# Reading an antibody interface with a HicB-like antitoxin

The starting design is an antibody Fv that lies across strands, loops and a helix of its target, a HicB-like antitoxin domain-containing protein. All structures and binding outcomes here are computed predictions, with nothing measured at the bench.

Target sequence: MVSYTVIIETGKHNCSAYCPDLPGVIATGRTQEETFENMKSAITFHLEGLLEDNQEIPTPVSKAKTIRISRKHLCETVPA

Starting design: VH: QITLKESGPTLVKPTQTLTLTCTFSGFSLSTSFVILSWIRQPPGKALEWLASIWWNDWKFYNPSLKSRLTVTKDTSKNQVVLTMTNMDPVDTATYYCARITPMDSNYWGQGTLVTVSS VL: DIQMTQSPSSLSTSVGDRVTITCRASQDIFSLLAWYQQKPGKAPKLLIYDATFLDSGVASRFSGSGSGTDFTFTISSLQPEDVATYFCQQIAYGLITFGQGTKLEIK

Computed backbone of the complex, before any changes:
Amino acid sequence: MVSYTVIIETGKHNCSAYCPDLPGVIATGRTQEETFENMKSAITFHLEGLLEDNQEIPTPVSKAKTIRISRKHLCETVPA
Amino acid sequence: QITLKESGPTLVKPTQTLTLTCTFSGFSLSTSFVILSWIRQPPGKALEWLASIWWNDWKFYNPSLKSRLTVTKDTSKNQVVLTMTNMDPVDTATYYCARITPMDSNYWGQGTLVTVSS
Amino acid sequence: DIQMTQSPSSLSTSVGDRVTITCRASQDIFSLLAWYQQKPGKAPKLLIYDATFLDSGVASRFSGSGSGTDFTFTISSLQPEDVATYFCQQIAYGLITFGQGTKLEIK
């Protein structure tokens, strides 16, 4: 079992995704859910290709965290 | 307004190194999914991708030409530079830079004709 | 190593006719495909991105469909100004591949 971090970005008409630990692997979709499933397929295909070529699977080293910052608090602490 | 413009020599002698600069405006190379690519087209022939530089500084090269190509960027000058070594008359083509994204429109420069001859 | 097979290589037809051009990828590229129009001496002009989305300012007679490996580009009613070379472009897996192009002419 190996886990890779995926970053999804929403655009005007679609979504795009990439994986920081797997150069060149991207996917798009109409929704975030579709994009995630397409990305899962793209990563799987990429890793299978590496194994078929007797190459090592890259070690996942990226993590994603969400940090919440209050806009109101930020404005109150920054000198005007 | 997104614009891209290729600049560099229009005549190069065989064995010389070609250096082309793409100067762009209206977008940042640091924006996610922005991919700046070099593509060439010999007269009357199909387009051939040469190299790309991604927003996160990943670089990809056409495998058949990889040993001859280097792509770099200078975000402070809004420039991407292509270097291609050991030019030959078969490399005569129009060279384009293009901004490509998978989720939005793509933009191309006008192209610059590079002629390789003695 | 993704190959793009575009067909037909040339097409001659009449104003008002429906035009269909296809691209087939050697591997699954999802929807990561664009269609371009190119006239002699000009840079390629994007028509369709992400397989199906019409670029801003592009006439509604142009459309794209497909996903995975099989993609179709359609001109619903050919106009005289549509004489050009058309080609597909993919960007899956860090590489860019162009179709060889379809030269479209009017009889």

Numbering is sequential along each chain. Binder residues are marked VH or VL, and all others belong to the target.

Aromatic VH residues cover Tyr18, Ile26 and the loop between them. VL meets His13, Asn14, Thr28 and the helix around Ala42, while VL Tyr93 and VL Gly94 form backbone-to-backbone hydrogen bonds with Gly24. Each variant is built on and compared with the reference, the best design so far.

## 1. What do VL p.Ser31Asn and VL p.Ile91Tyr do together?

Predicted binding is about the same, so the reference stays. VL Asn31 hydrogen-bonds to Thr28 as serine does, and VL Tyr91, like isoleucine, only grazes Ile26.

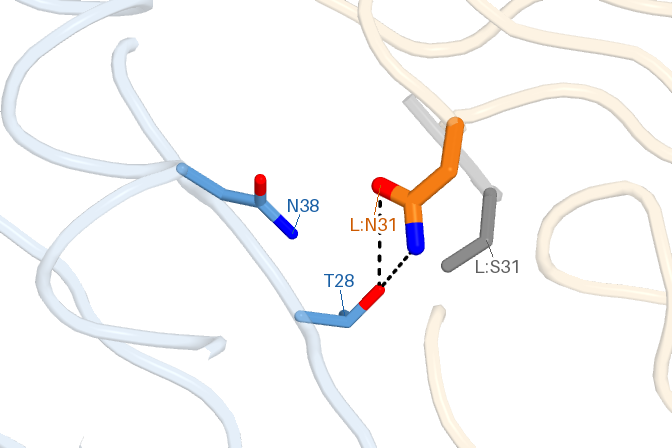
VL p.Ser31Asn is shown near Thr28 and Asn38, with the old side chain gray, the new one orange and target residues blue. Throughout, dashed lines are the polar contacts of just the one model drawn; the text counts only contacts that most of the models share.

## 2. Does VL p.Thr52Gln make a difference?

Predicted binding is essentially unchanged, and the mutation is dropped. Neither side chain makes lasting contact with the target.

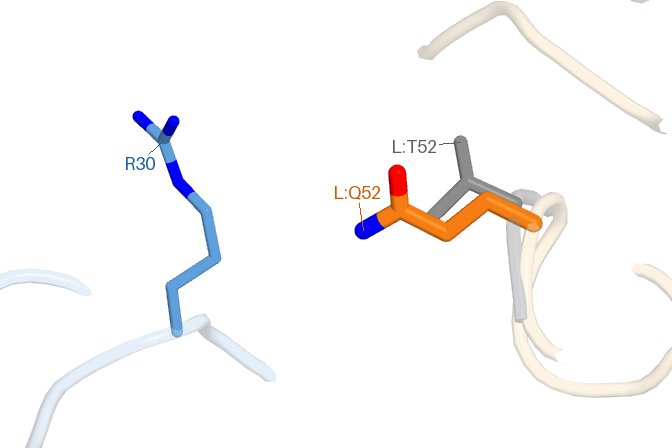
VL p.Thr52Gln is shown with Arg30.

## 3. What follows from VH p.Met103Arg?

Predicted binding is stronger, and this variant becomes the reference. Arginine keeps methionine's packing against Ser16 and adds a salt bridge to Glu9, which probably explains the gain. Next door, VH Pro102 acquires a backbone hydrogen bond to Asn14.

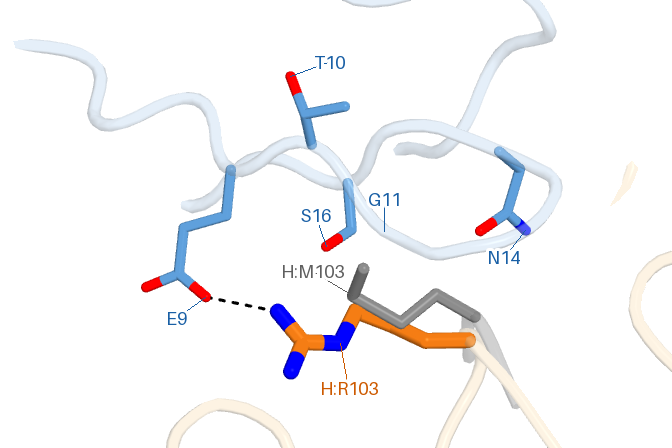
VH p.Met103Arg is shown with Glu9, Asn14 and Ser16.

## 4. How do VH p.Ser32Asn and VH p.Trp54Asn fare?

The pair makes predicted binding much weaker and is set aside. VH Asn32 preserves serine's hydrogen bond to Glu9 and adds packing, but VH Asn54 loses tryptophan's contacts with Gly24 and Ile26. Uncovering that nonpolar patch is the likelier cause, although neither mutation is tested alone.

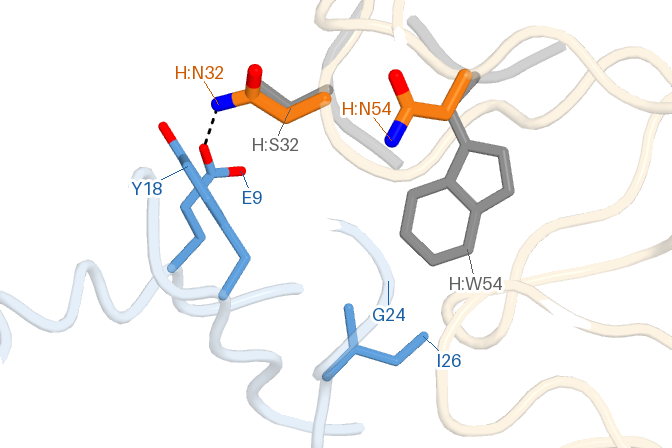
VH p.Ser32Asn and VH p.Trp54Asn are shown with Glu9, Tyr18, Gly24 and Ile26.

## 5. What about VH p.Ser32Met with VL p.Phe30Tyr?

Predicted binding is weaker, so neither is kept. VH Met32 trades a hydrogen bond to Glu9 for packing against Ile7, Glu9 and Tyr18. VL Tyr30 retains phenylalanine's contacts with Asn38, Ser41 and Ala42 and adds a hydrogen bond to the Ala42 backbone. The lost Glu9 bond may matter, as may the loss of VH Pro102's bond to Asn14.

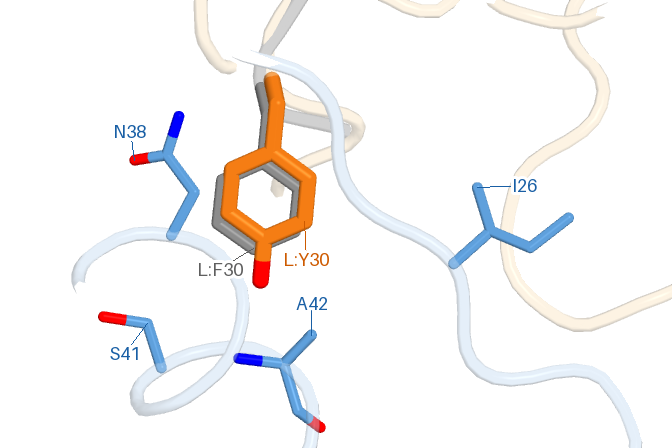
VL p.Phe30Tyr is shown with Asn38, Ser41 and Ala42.

## 6. Where do VH p.Arg103Asp and VL p.Tyr93Leu lead?

They lead to weaker predicted binding, and the reference stands. VH Asp103 hydrogen-bonds to Ser16 but gives up the salt bridge and puts a negative charge near Glu9, plausibly a poor match. VL Leu93 keeps the backbone bond to Gly24 while exchanging Ala42 and Phe45 for His46. Either mutation could contribute.

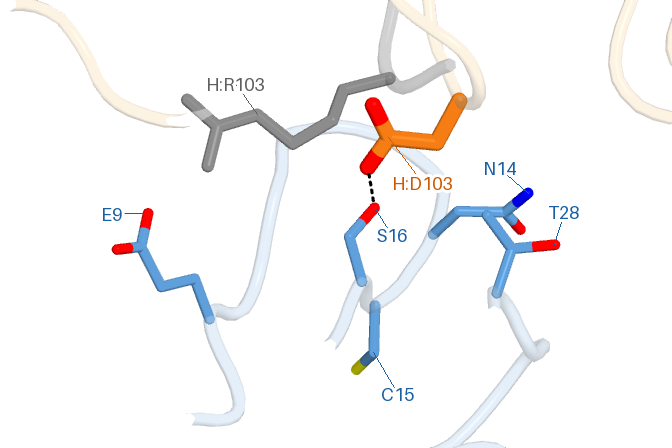
VH p.Arg103Asp is shown with Glu9, Asn14 and Ser16.

## 7. What if VL p.Phe30Tyr accompanies VL p.Tyr49Asp?

Predicted binding comes out weaker, and both are dropped. VL Tyr30 hydrogen-bonds to the backbone of Ser41 and Ala42 but leaves Asn38. VL Asp49 bonds to His13, which tyrosine only brushes. The new bonds apparently fail to offset lost packing, including that of VL Phe53 against Asn14 and VL Tyr93 against Ala42.

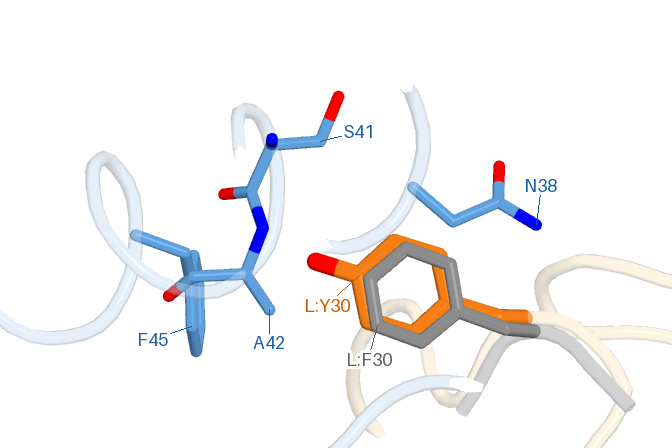
VL p.Phe30Tyr is shown with Asn38, Ser41, Ala42 and Phe45.

## 8. How does VH p.Trp58Tyr combine with VH p.Arg103Met?

The result is weaker predicted binding, so the reference holds. VH Tyr58 reaches Pro23 but, unlike tryptophan, misses Pro20. VH Met103 rests against Asn14, Cys15 and Ser16 without a salt bridge. Undoing variant 3 could be enough to explain the loss, leaving tyrosine's share uncertain.

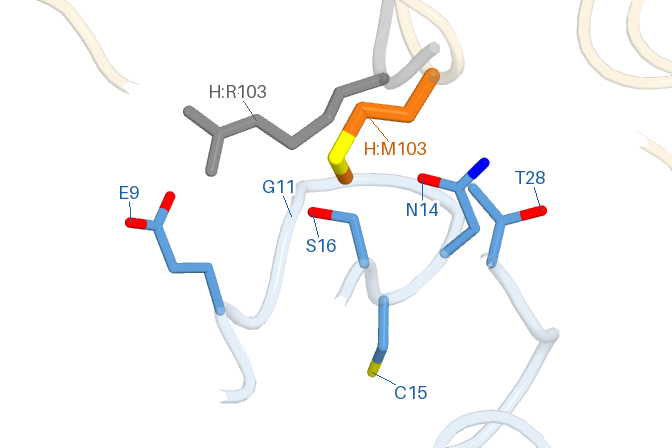
VH p.Arg103Met is shown with Glu9, Asn14, Cys15 and Ser16.

## 9. What comes of VL p.Phe30Leu and VL p.Phe53Ser?

Predicted binding stays about level, and neither is adopted. VL Leu30 keeps Ala42 and touches Phe45 in place of Asn38 and Ser41. VL Ser53 lets go of His13 and Asn14. Neither phenylalanine seems essential, though opposing effects could be cancelling.

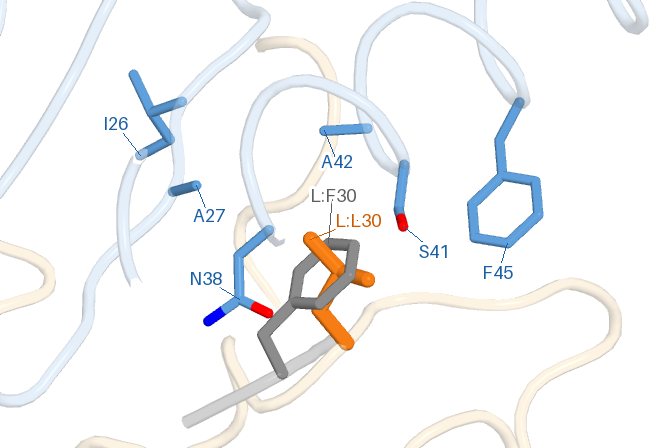
VL p.Phe30Leu is shown with Asn38, Ser41, Ala42 and Phe45.

## 10. What does VL p.Asp50Gln change?

It makes predicted binding weaker, so aspartate stays. Glutamine still bonds to Asn14 and lies against Thr28, but the hydrogen bonds to Thr28 from both this position and VL Ser31 vanish. The shorter, charged side chain probably fits this polar network better.

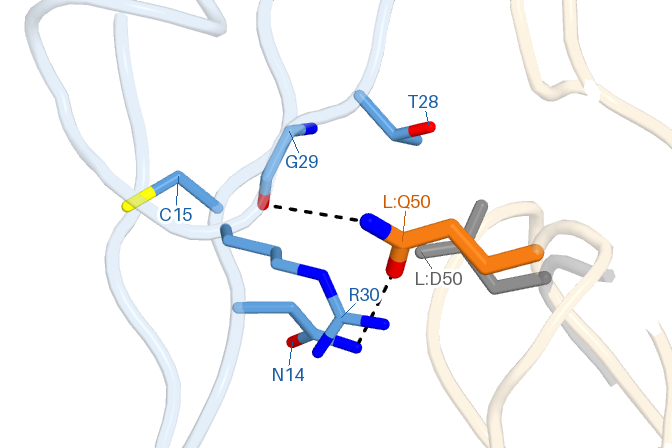
VL p.Asp50Gln is shown with Asn14, Thr28 and Arg30.

## 11. How does VH p.Trp58Met compare?

With methionine, predicted binding is weaker, and tryptophan is retained. Contact with Pro23 survives while Pro20 is lost, and VH Phe60 also parts from Pro23. A flexible chain seems a poor substitute for a broad ring over this proline-bearing loop.

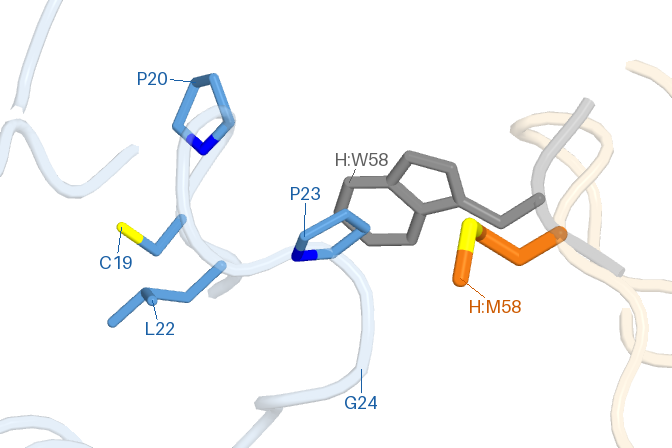
VH p.Trp58Met is shown with Pro20 and Pro23.

## 12. What happens with VL p.Phe30Gln?

Predicted binding is much stronger, giving a new reference. Where phenylalanine spreads over Asn38, Ser41 and Ala42, glutamine settles against Asn38 and hydrogen-bonds to its backbone. VL Tyr93 also gains Val25 and His46. Tyrosine at VL position 30 bonds to the helix backbone too, in variants 5 and 7, so the benefit probably depends on a slim amide reaching this particular spot.

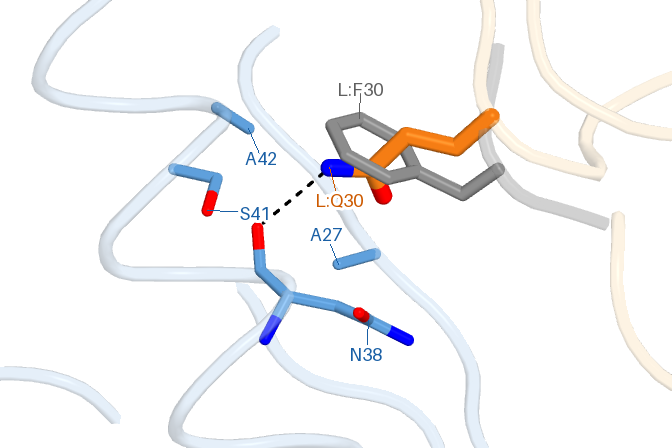
VL p.Phe30Gln is shown with Asn38, Ser41 and Ala42.

## 13. Does VL p.Leu32Ile matter?

Yes, predicted binding is weaker, and leucine remains. Isoleucine adds Ala27 and Thr28 to the existing Ile26 contact, but VL Gln30 leaves Asn38 and bonds to the Ile26 backbone instead. Redirecting that neighbour may cost more than the extra packing returns.

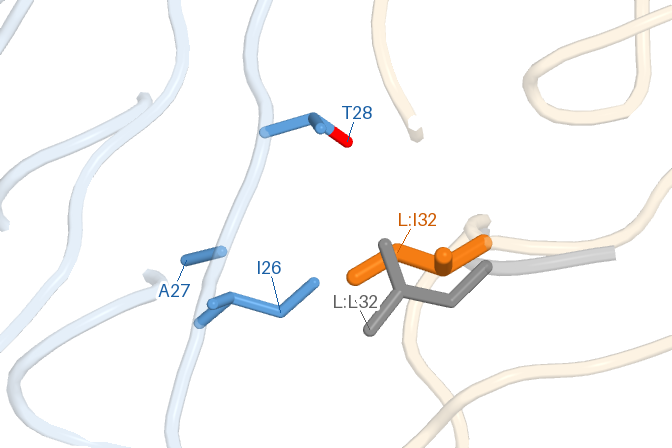
VL p.Leu32Ile is shown with Ile26, Ala27 and Thr28.

## 14. What is the effect of VL p.Tyr49Ser?

Weaker predicted binding follows, so the reference is unchanged. This framework tyrosine only skims His13, and serine has no stable target contact. So small a difference in contacts does not explain the result.

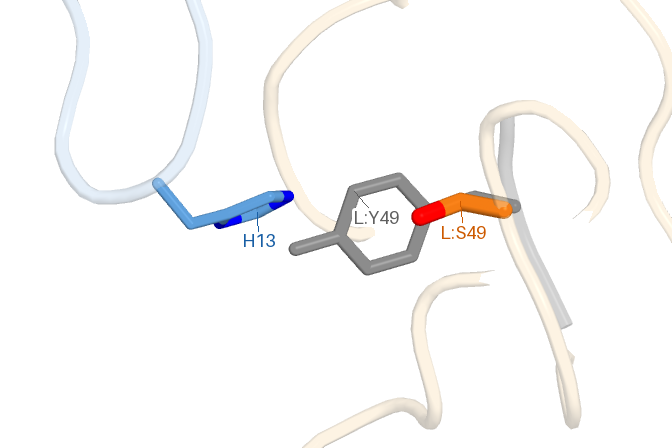
VL p.Tyr49Ser is shown with His13.

## 15. What about VL p.Tyr49Phe with VL p.Ile91Leu?

Together they make predicted binding stronger, and both enter the reference. Two glancing contacts become steady packing, with VL Phe49 against His13 and VL Leu91 against Ile26, although VH Pro102 leaves Ile26. A closer nonpolar fit is a reasonable explanation, but the credit cannot be divided.

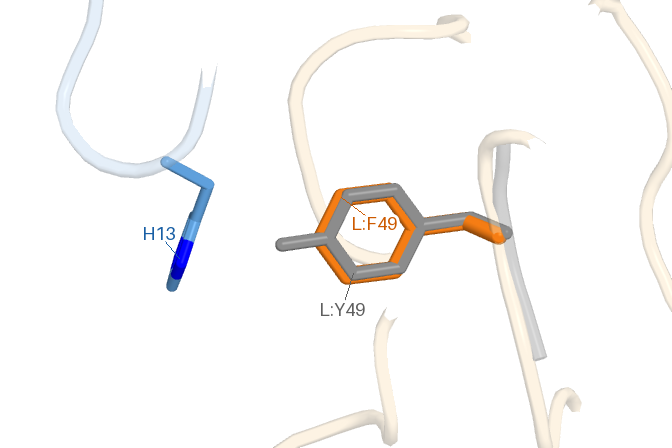
VL p.Tyr49Phe is shown with His13.

## 16. How does VH p.Phe60Val fare?

Predicted binding hardly moves, and the mutation is not kept. Valine loses phenylalanine's contacts with Pro23 and Gly24, while VH Trp58 shifts from Pro20 to Gly24, perhaps compensating. This suggests that losing Pro20 alone does not account for variant 11.

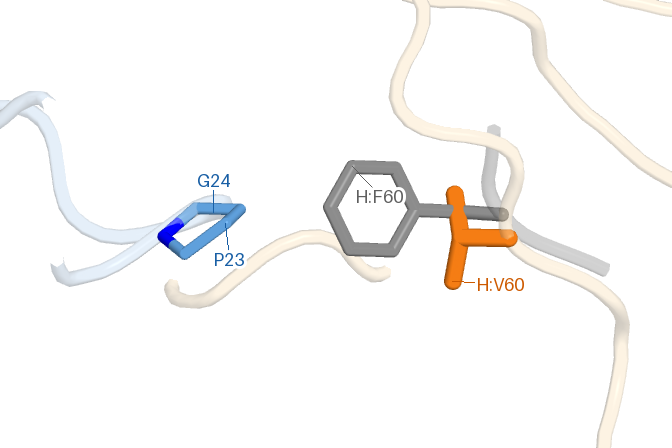
VH p.Phe60Val is shown with Pro23 and Gly24.

## The final design

The best design is variant 15, which carries VH p.Met103Arg, VL p.Phe30Gln, VL p.Tyr49Phe and VL p.Ile91Leu. Its predicted binding is much stronger than that of the starting design, and its interface is modelled with confidence.

Final sequence: VH: QITLKESGPTLVKPTQTLTLTCTFSGFSLSTSFVILSWIRQPPGKALEWLASIWWNDWKFYNPSLKSRLTVTKDTSKNQVVLTMTNMDPVDTATYYCARITPRDSNYWGQGTLVTVSS VL: DIQMTQSPSSLSTSVGDRVTITCRASQDIQSLLAWYQQKPGKAPKLLIFDATFLDSGVASRFSGSGSGTDFTFTISSLQPEDVATYFCQQLAYGLITFGQGTKLEIK

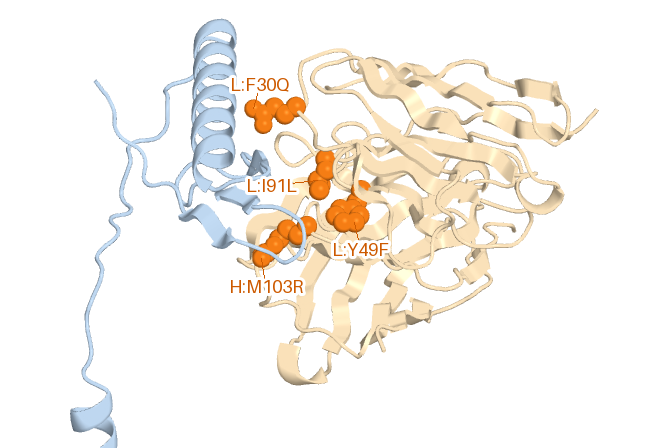
The final complex is shown with the target pale blue, the binder pale orange and side chains that differ from the start as orange spheres.

## What does this target want from a binder?

The predictions favor well-placed polar side chains: VH Arg103 opposite Glu9, VL Gln30 at the Asn38 backbone, and VL Asp50 bridging Asn14 and Thr28. Small VH Ser32 and VL Ser31 add hydrogen bonds to Glu9 and Thr28, respectively.

They also favor broad aromatic cover, with VH Trp58 over the proline-bearing loop and probably VH Trp54 over Gly24 and Ile26. VL Leu32 suits Ile26, and VL Phe49 and VL Leu91 are favored as a pair. VH Phe33 and VH Trp55 against Tyr18, and the backbone bonds from VL Tyr93 and VL Gly94 to Gly24, also build the modelled interface, though no variant isolates their worth. VL positions 52 and 53 and VH position 60 look more tolerant.

The predictions argue against methionine at VH position 58, and against isoleucine at 32, serine at 49 and glutamine at 50 in VL. From paired mutations, they also caution against a negative charge facing Glu9 and a small polar residue at VH position 54. Added contacts alone do not ensure stronger predicted binding, so each mutation should also be judged by what its neighbours lose.